Mutating an antibody Fv against an XRE family regulator

The starting design is an antibody Fv that sits across the helices and N-terminal segment of an XRE family transcriptional regulator from Bacteroidota. Every structure here is predicted, and every binding outcome is inferred from those predictions rather than measured.

Target sequence: MNALEKIPLDPVIHRFIGTSFDLSDRIHEILENKGISQKELAEMLGKKESQVSKWMTGTHNFTIKTLALLEVKLGVSIFQVSNGVIQPIEQEVPEPV

Starting design: VH: QVQLVQSGAEVKKPGSSVKVSCKASGGRIKFRATSWVRQAPGQGLEWMGWIILRHRLINYAQKFQGRVIITADESSNTAYMELNSLKSEDTAVYYCAKGDPSLGGKYSFYDSFIFGIWGQGTMVTVSS VL: DIVLTQTPLSLPVSLGDQASISCRSSQSLLDYDGDNYLHWYLQKPGQSPKLLIYKASNRASGVPDRFSGSGSGTDFTLKISRVEAEDLGVYFCSQSLVFTVITFGAGTKLELK

The prefixes H: and L: mark the antibody's heavy and light chains, and unprefixed residues belong to the target. Numbering is sequential along each chain.

H:Arg28, H:Lys30, H:Arg32 and H:Arg54 form salt bridges with an acidic stripe made of Asp22, Asp25, Glu29 and Glu32. H:Phe109 and H:Tyr110 lie further along the same helical stretch. The second heavy-chain loop follows the target's N-terminus, while the light chain covers Leu4, Ile7, Leu9 and Pro11. Each mutant is compared with the template, meaning the best design so far.

The first mutant changes H:arginine 54 to tyrosine and H:asparagine 59 to arginine. H:Arg54 pairs with Asp25, Glu29 and Glu32 and rests on His28, while H:Asn59 hydrogen-bonds to the Leu4 backbone. Our model estimates that these mutations greatly diminish binding. The antibody shifts, with the tyrosine meeting His28 and Met56 and the new arginine leaning on Leu4. Losing three salt bridges is a likely cause, though the lost hydrogen bond may also matter.

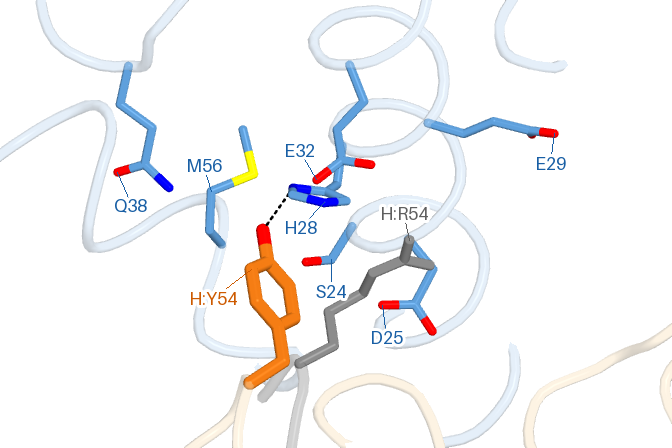
H:arginine 54 to tyrosine near Asp25, His28, Glu29 and Glu32, with the old side chain gray, the new one orange and target residues blue. Here and below, any dashes link polar atoms that lie close in one sampled model; some don't hold up in repeat predictions, and the text doesn't count them.

The next mutant changes H:phenylalanine 31 to valine and L:leucine 30 to tyrosine. The old residues touch Asp25 and Gln91, respectively. By the model's reckoning, this is a stronger binder, and it becomes the template. H:Val31 only grazes Glu29, and L:Tyr30 hydrogen-bonds to the Glu92 backbone. Either the added bond or the removal of a greasy ring from the acidic stripe could be responsible.

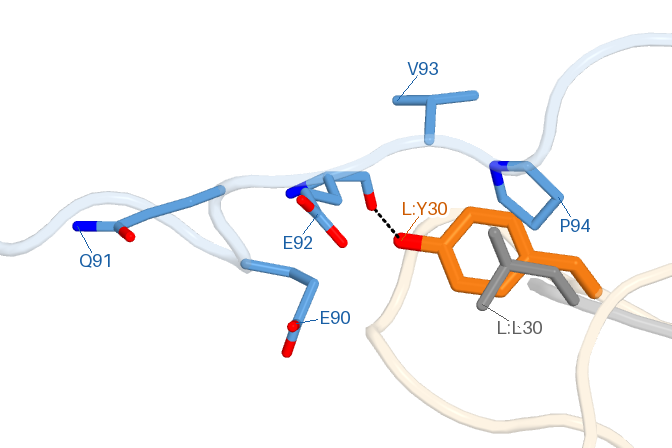
L:leucine 30 to tyrosine beside Glu90, Gln91 and Glu92.

On this template, H:valine 31 to glutamate is paired with H:tyrosine 110 to phenylalanine. The valine brushes Glu29, while the tyrosine lies on His14, Ile17 and Gly18 and hydrogen-bonds to the backbone of His14 and Gly18. The predicted effect is strongly unfavorable. Phenylalanine keeps the packing but lacks the hydroxyl for those bonds, and H:Glu31 puts negative charge near Glu32. Both plausibly hurt.

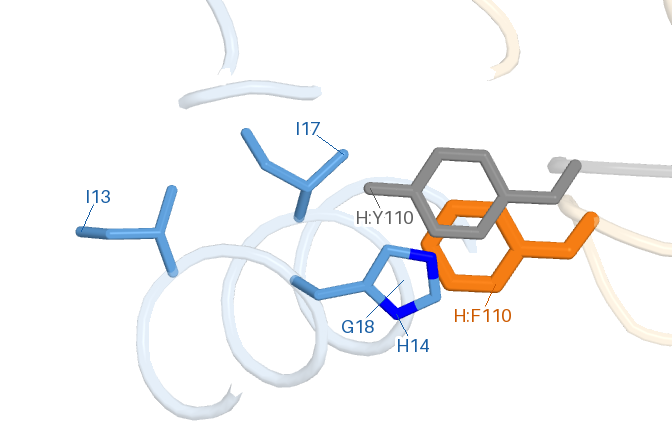
H:tyrosine 110 to phenylalanine beside His14, Ile17 and Gly18.

Next come H:tyrosine 107 to phenylalanine and L:aspartate 33 to tyrosine. H:Tyr107 rests on Gly18 and Thr19, and L:Asp33 only skims Arg15 and Ile89 in this template. The mutant is expected to bind about as well as the template, which stays. H:Phe107 has no lasting contact, whereas L:Tyr33 lies against Arg15 and Ile89 and hydrogen-bonds to the former. A loss and a gain may cancel.

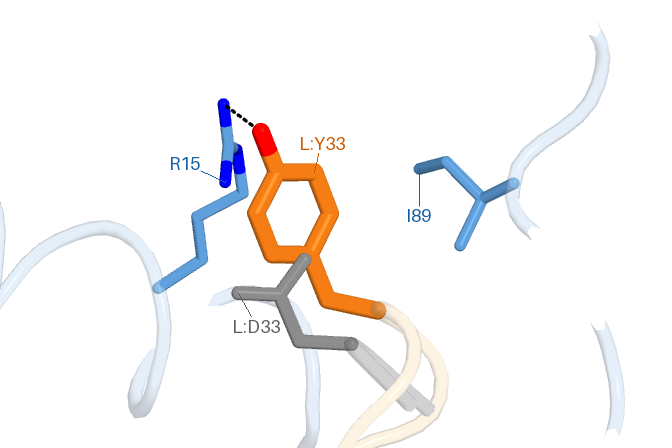
L:aspartate 33 to tyrosine beside Arg15 and Ile89.

Another mutant changes H:arginine 56 to isoleucine and L:tyrosine 32 to asparagine. The arginine touches Met1 and pairs backbone to backbone with Asn2, and the tyrosine covers Pro11. Our model estimates that binding weakens. L:Asn32 still reaches Pro11, but H:Ile56 disengages, and H:Ile51 and H:Leu57 lose N-terminal contacts too. This suggests a looser hold on that segment.

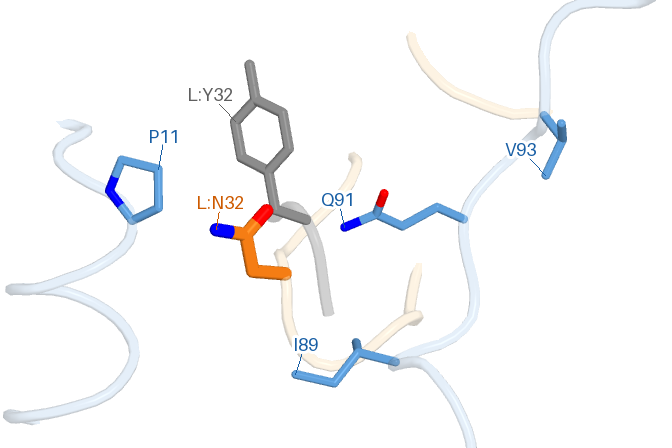
L:tyrosine 32 to asparagine near Pro11, Ile89 and Gln91.

The following mutations are H:arginine 54 to glycine and L:leucine 97 to threonine. The arginine bridges its three acidic partners, and the leucine touches Leu9. By the model's reckoning, this is a far weaker binder. It cannot be placed reliably on the target, so its contacts are unknown. Glycine cannot supply the salt bridges, and threonine offers Leu9 less nonpolar surface, so either could contribute.

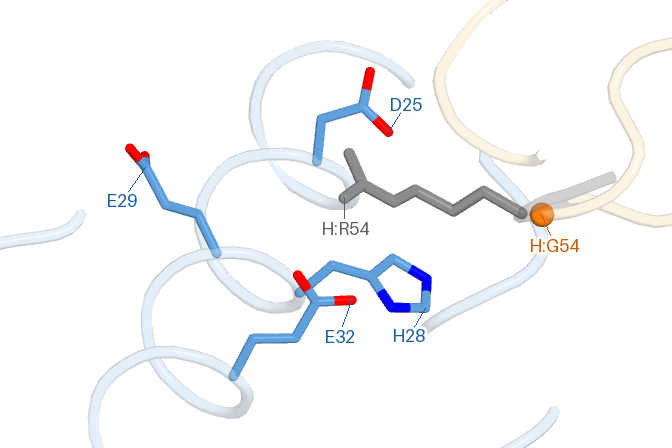
H:arginine 54 to glycine with Asp25, His28, Glu29 and Glu32.

H:isoleucine 51 to proline is then combined with L:leucine 97 to glutamate, replacing residues that touch Met1 and Leu9. The computed effect is strongly unfavorable, again with no trustworthy placement. Proline may distort the start of its loop, and a charge probably suits Leu9 poorly, but no contacts confirm either idea.

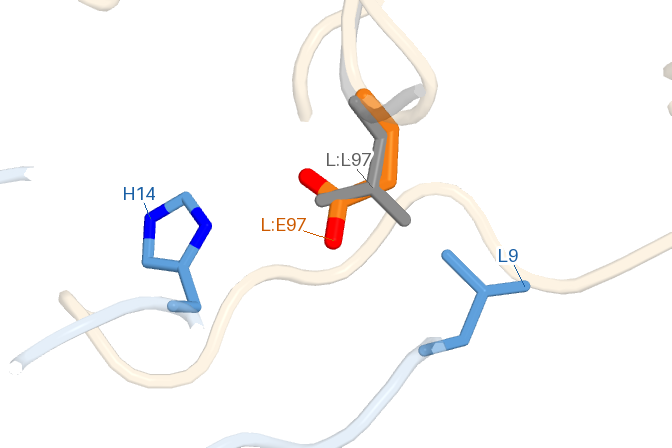
L:leucine 97 to glutamate near Leu9 and His14, with the mutant laid onto the template's pose.

The next mutant changes H:serine 108 to methionine and L:tyrosine 32 to leucine. The serine's backbone hydrogen-bonds to Asp22, and the tyrosine sits on Pro11. This mutant is predicted to bind more avidly, and it becomes the template. Both new residues keep the old contacts, which therefore do not explain the gain. Leucine may suit the nonpolar proline ring, but its effect cannot be separated from the methionine's.

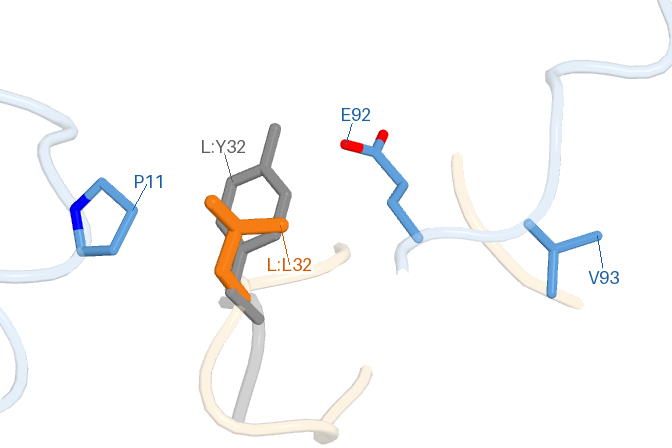
L:tyrosine 32 to leucine near Pro11, Glu92 and Val93.

From there, H:asparagine 59 to tyrosine accompanies H:phenylalanine 109 to leucine. The asparagine bonds to the Leu4 backbone, while the phenylalanine spans Ile17 and Phe21 and bonds through its own backbone to Asp22. Our model estimates a large drop in binding. H:Tyr59 touches Leu4 but bonds to Asn2 instead, and H:Leu109 no longer reaches Ile17. Thinner hydrophobic packing and a rearranged N-terminal contact are both plausible causes.

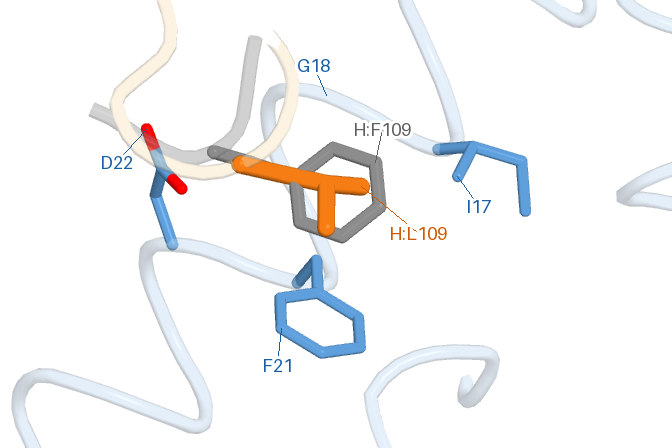
H:phenylalanine 109 to leucine beside Ile17, Phe21 and Asp22.

H:tyrosine 110 to phenylalanine returns, now with L:aspartate 31 to tyrosine. Both old residues touch and hydrogen-bond to His14, and H:Tyr110 also bonds to Gly18. By the model's reckoning, this is a weaker binder. L:Tyr31 finds the backbone of His14 and Arg15, but H:Phe110 makes no hydrogen bonds and L:Tyr37 lets go of His14. Two setbacks with this phenylalanine suggest that the hydroxyl matters, although neither isolates it.

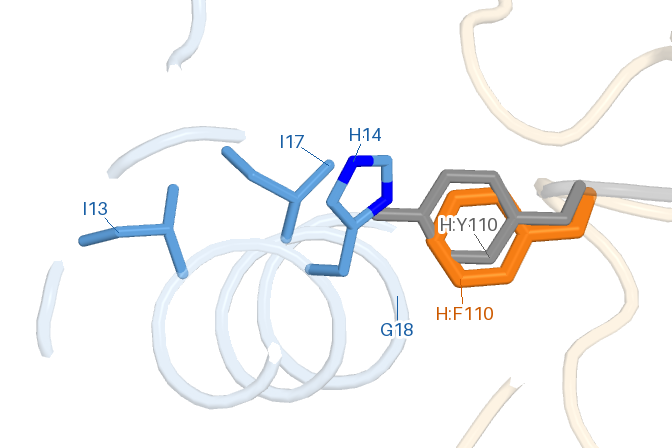
H:tyrosine 110 to phenylalanine among Ile13, His14, Ile17 and Gly18.

Another mutant changes H:tyrosine 110 to proline and L:glutamine 27 to asparagine. The tyrosine lies along the helix from His14 to Gly18, and the glutamine scarcely reaches Leu9. The predicted effect is strongly unfavorable. L:Asn27 settles against Leu9, but H:Pro110 touches only Gly18. Loss of the tyrosine's ring and hydroxyl probably dominates, and proline may also bend the loop.

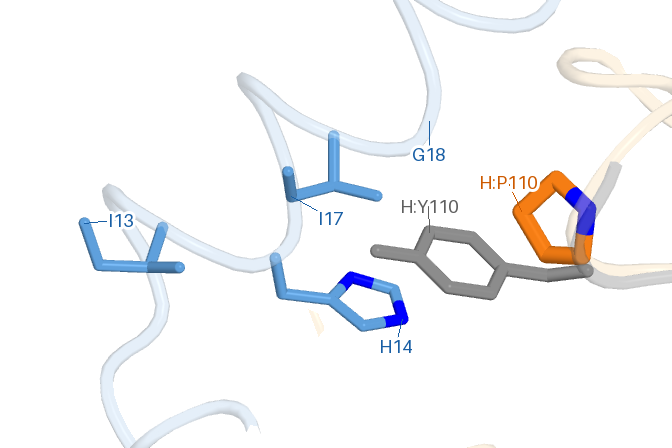
H:tyrosine 110 to proline beside His14, Ile17 and Gly18.

Next are H:phenylalanine 109 to isoleucine and L:phenylalanine 99 to glutamine. Both rings touch Ile17, with H:Phe109 also covering Phe21 and L:Phe99 covering Leu4 and Ile7. The mutant is expected to bind far less avidly. H:Ile109 keeps Phe21 but loses Ile17 and the backbone bond to Asp22, and L:Gln99 finds no stable partner. This hydrophobic surface seems to need large nonpolar side chains.

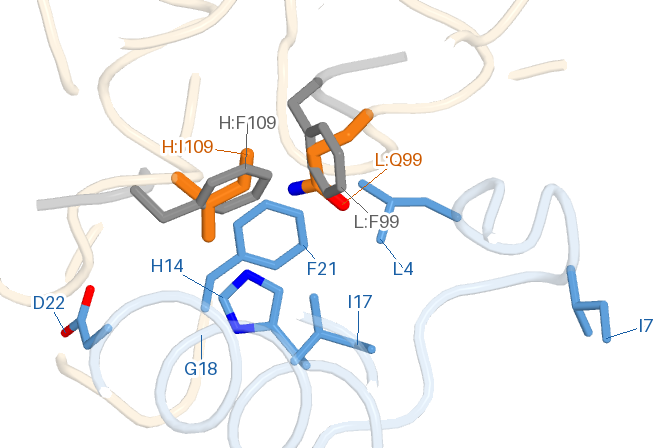
H:phenylalanine 109 to isoleucine and L:phenylalanine 99 to glutamine near Leu4, Ile7, Ile17 and Phe21.

H:tyrosine 110 to leucine is then paired with L:phenylalanine 99 to asparagine. These rings also share Ile17, one extending to His14 and Gly18 and the other to Leu4 and Ile7. Our model estimates that binding falls sharply. H:Leu110 merely brushes His14, and L:Asn99 hardly reaches Ile7. The smaller side chains apparently cannot fill the space the rings occupy.

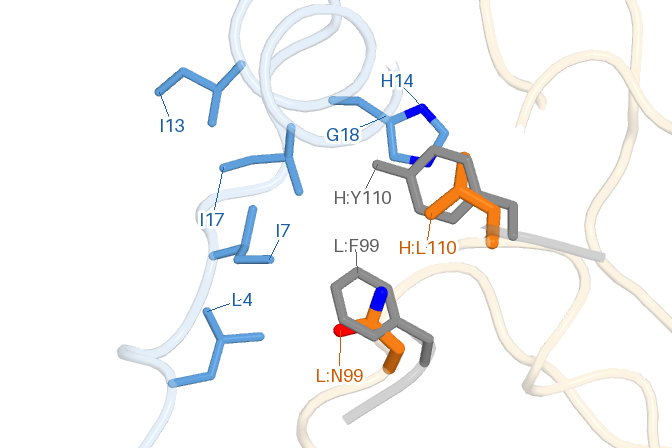
H:tyrosine 110 to leucine and L:phenylalanine 99 to asparagine near Leu4, Ile7, His14 and Ile17.

The next mutant changes L:tyrosine 37 to asparagine and L:phenylalanine 99 to leucine. The tyrosine touches and hydrogen-bonds to His14, and the phenylalanine nestles among Leu4, Ile7 and Ile17. By the model's reckoning, this is a weaker binder. L:Asn37 makes no lasting contact, and L:Leu99 only skims Ile7. Hydrophobicity without reach may be insufficient here, though losing the His14 bond could also explain the result.

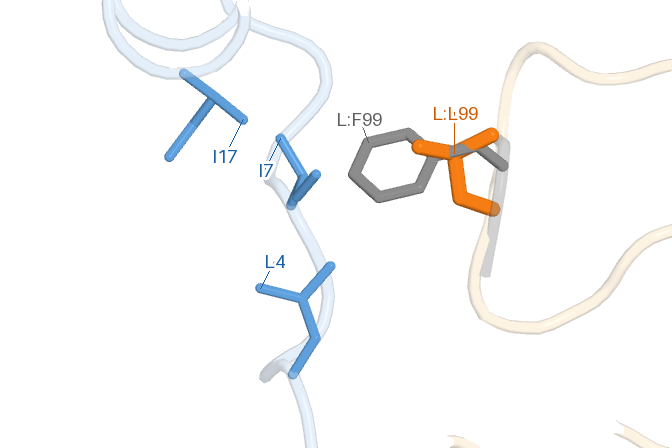
L:phenylalanine 99 to leucine beside Leu4, Ile7 and Ile17.

H:arginine 54 to serine comes with H:tyrosine 110 to threonine. The arginine engages the acidic stripe, and the tyrosine holds His14, Ile17 and Gly18. The computed effect is strongly unfavorable. The antibody shifts, and neither new residue stays in contact. Both are polar, but probably too short to reach the old partners.

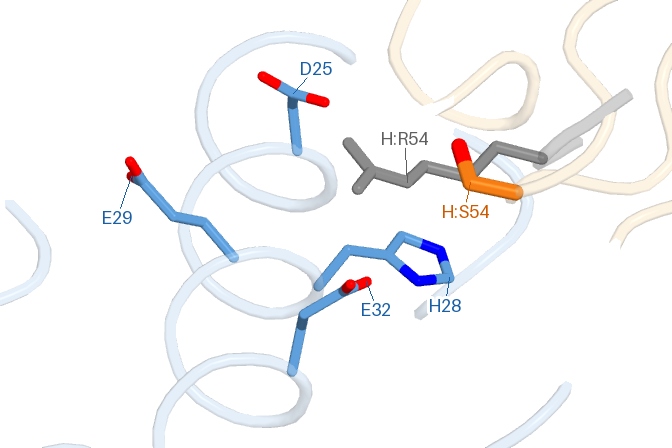
H:arginine 54 to serine with Asp25, His28, Glu29 and Glu32.

The best design overall carries four mutations: H:phenylalanine 31 to valine, L:leucine 30 to tyrosine, H:serine 108 to methionine and L:tyrosine 32 to leucine. It is predicted to bind far better than the start, with a confidently modelled interface in which L:Tyr30 now bonds to the Glu90 backbone.

Final design: VH: QVQLVQSGAEVKKPGSSVKVSCKASGGRIKVRATSWVRQAPGQGLEWMGWIILRHRLINYAQKFQGRVIITADESSNTAYMELNSLKSEDTAVYYCAKGDPSLGGKYMFYDSFIFGIWGQGTMVTVSS VL: DIVLTQTPLSLPVSLGDQASISCRSSQSLYDLDGDNYLHWYLQKPGQSPKLLIYKASNRASGVPDRFSGSGSGTDFTLKISRVEAEDLGVYFCSQSLVFTVITFGAGTKLELK

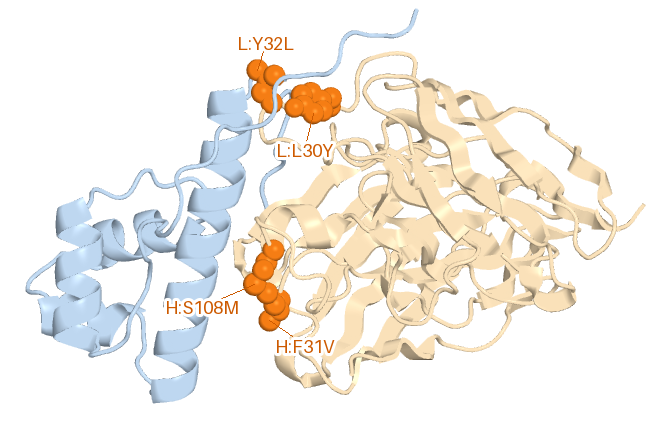
The whole final complex, with the target pale blue, the antibody pale orange and the side chains that differ from the start as orange spheres.

Against this target, the predictions favor long, positive side chains facing Asp25, Glu29 and Glu32, with H:Arg54 reaching all three and H:Arg28, H:Lys30 and H:Arg32 alongside. They favor aromatic rings at H:Phe109 and L:Phe99 over the hydrophobic surface of Leu4, Ile7, Ile17 and Phe21. They also favor H:Tyr110, which both packs against the helix and bonds to its backbone, and an intact set of hydrogen bonds from H:Arg56, H:Ile58 and H:Asn59 to the N-terminus and from L:Asp31 and L:Tyr37 to His14.

The predicted gains come at lightly engaged positions around this core. The predictions disfavor mutants that put negative charge near the acidic stripe, shrink the central rings, introduce proline at contact positions or place polar residues at L:Leu97. Because every mutation comes with a partner, each single-position preference is an inference, best supported for H:Arg54, H:Tyr110 and L:Phe99, where several different replacements point the same way.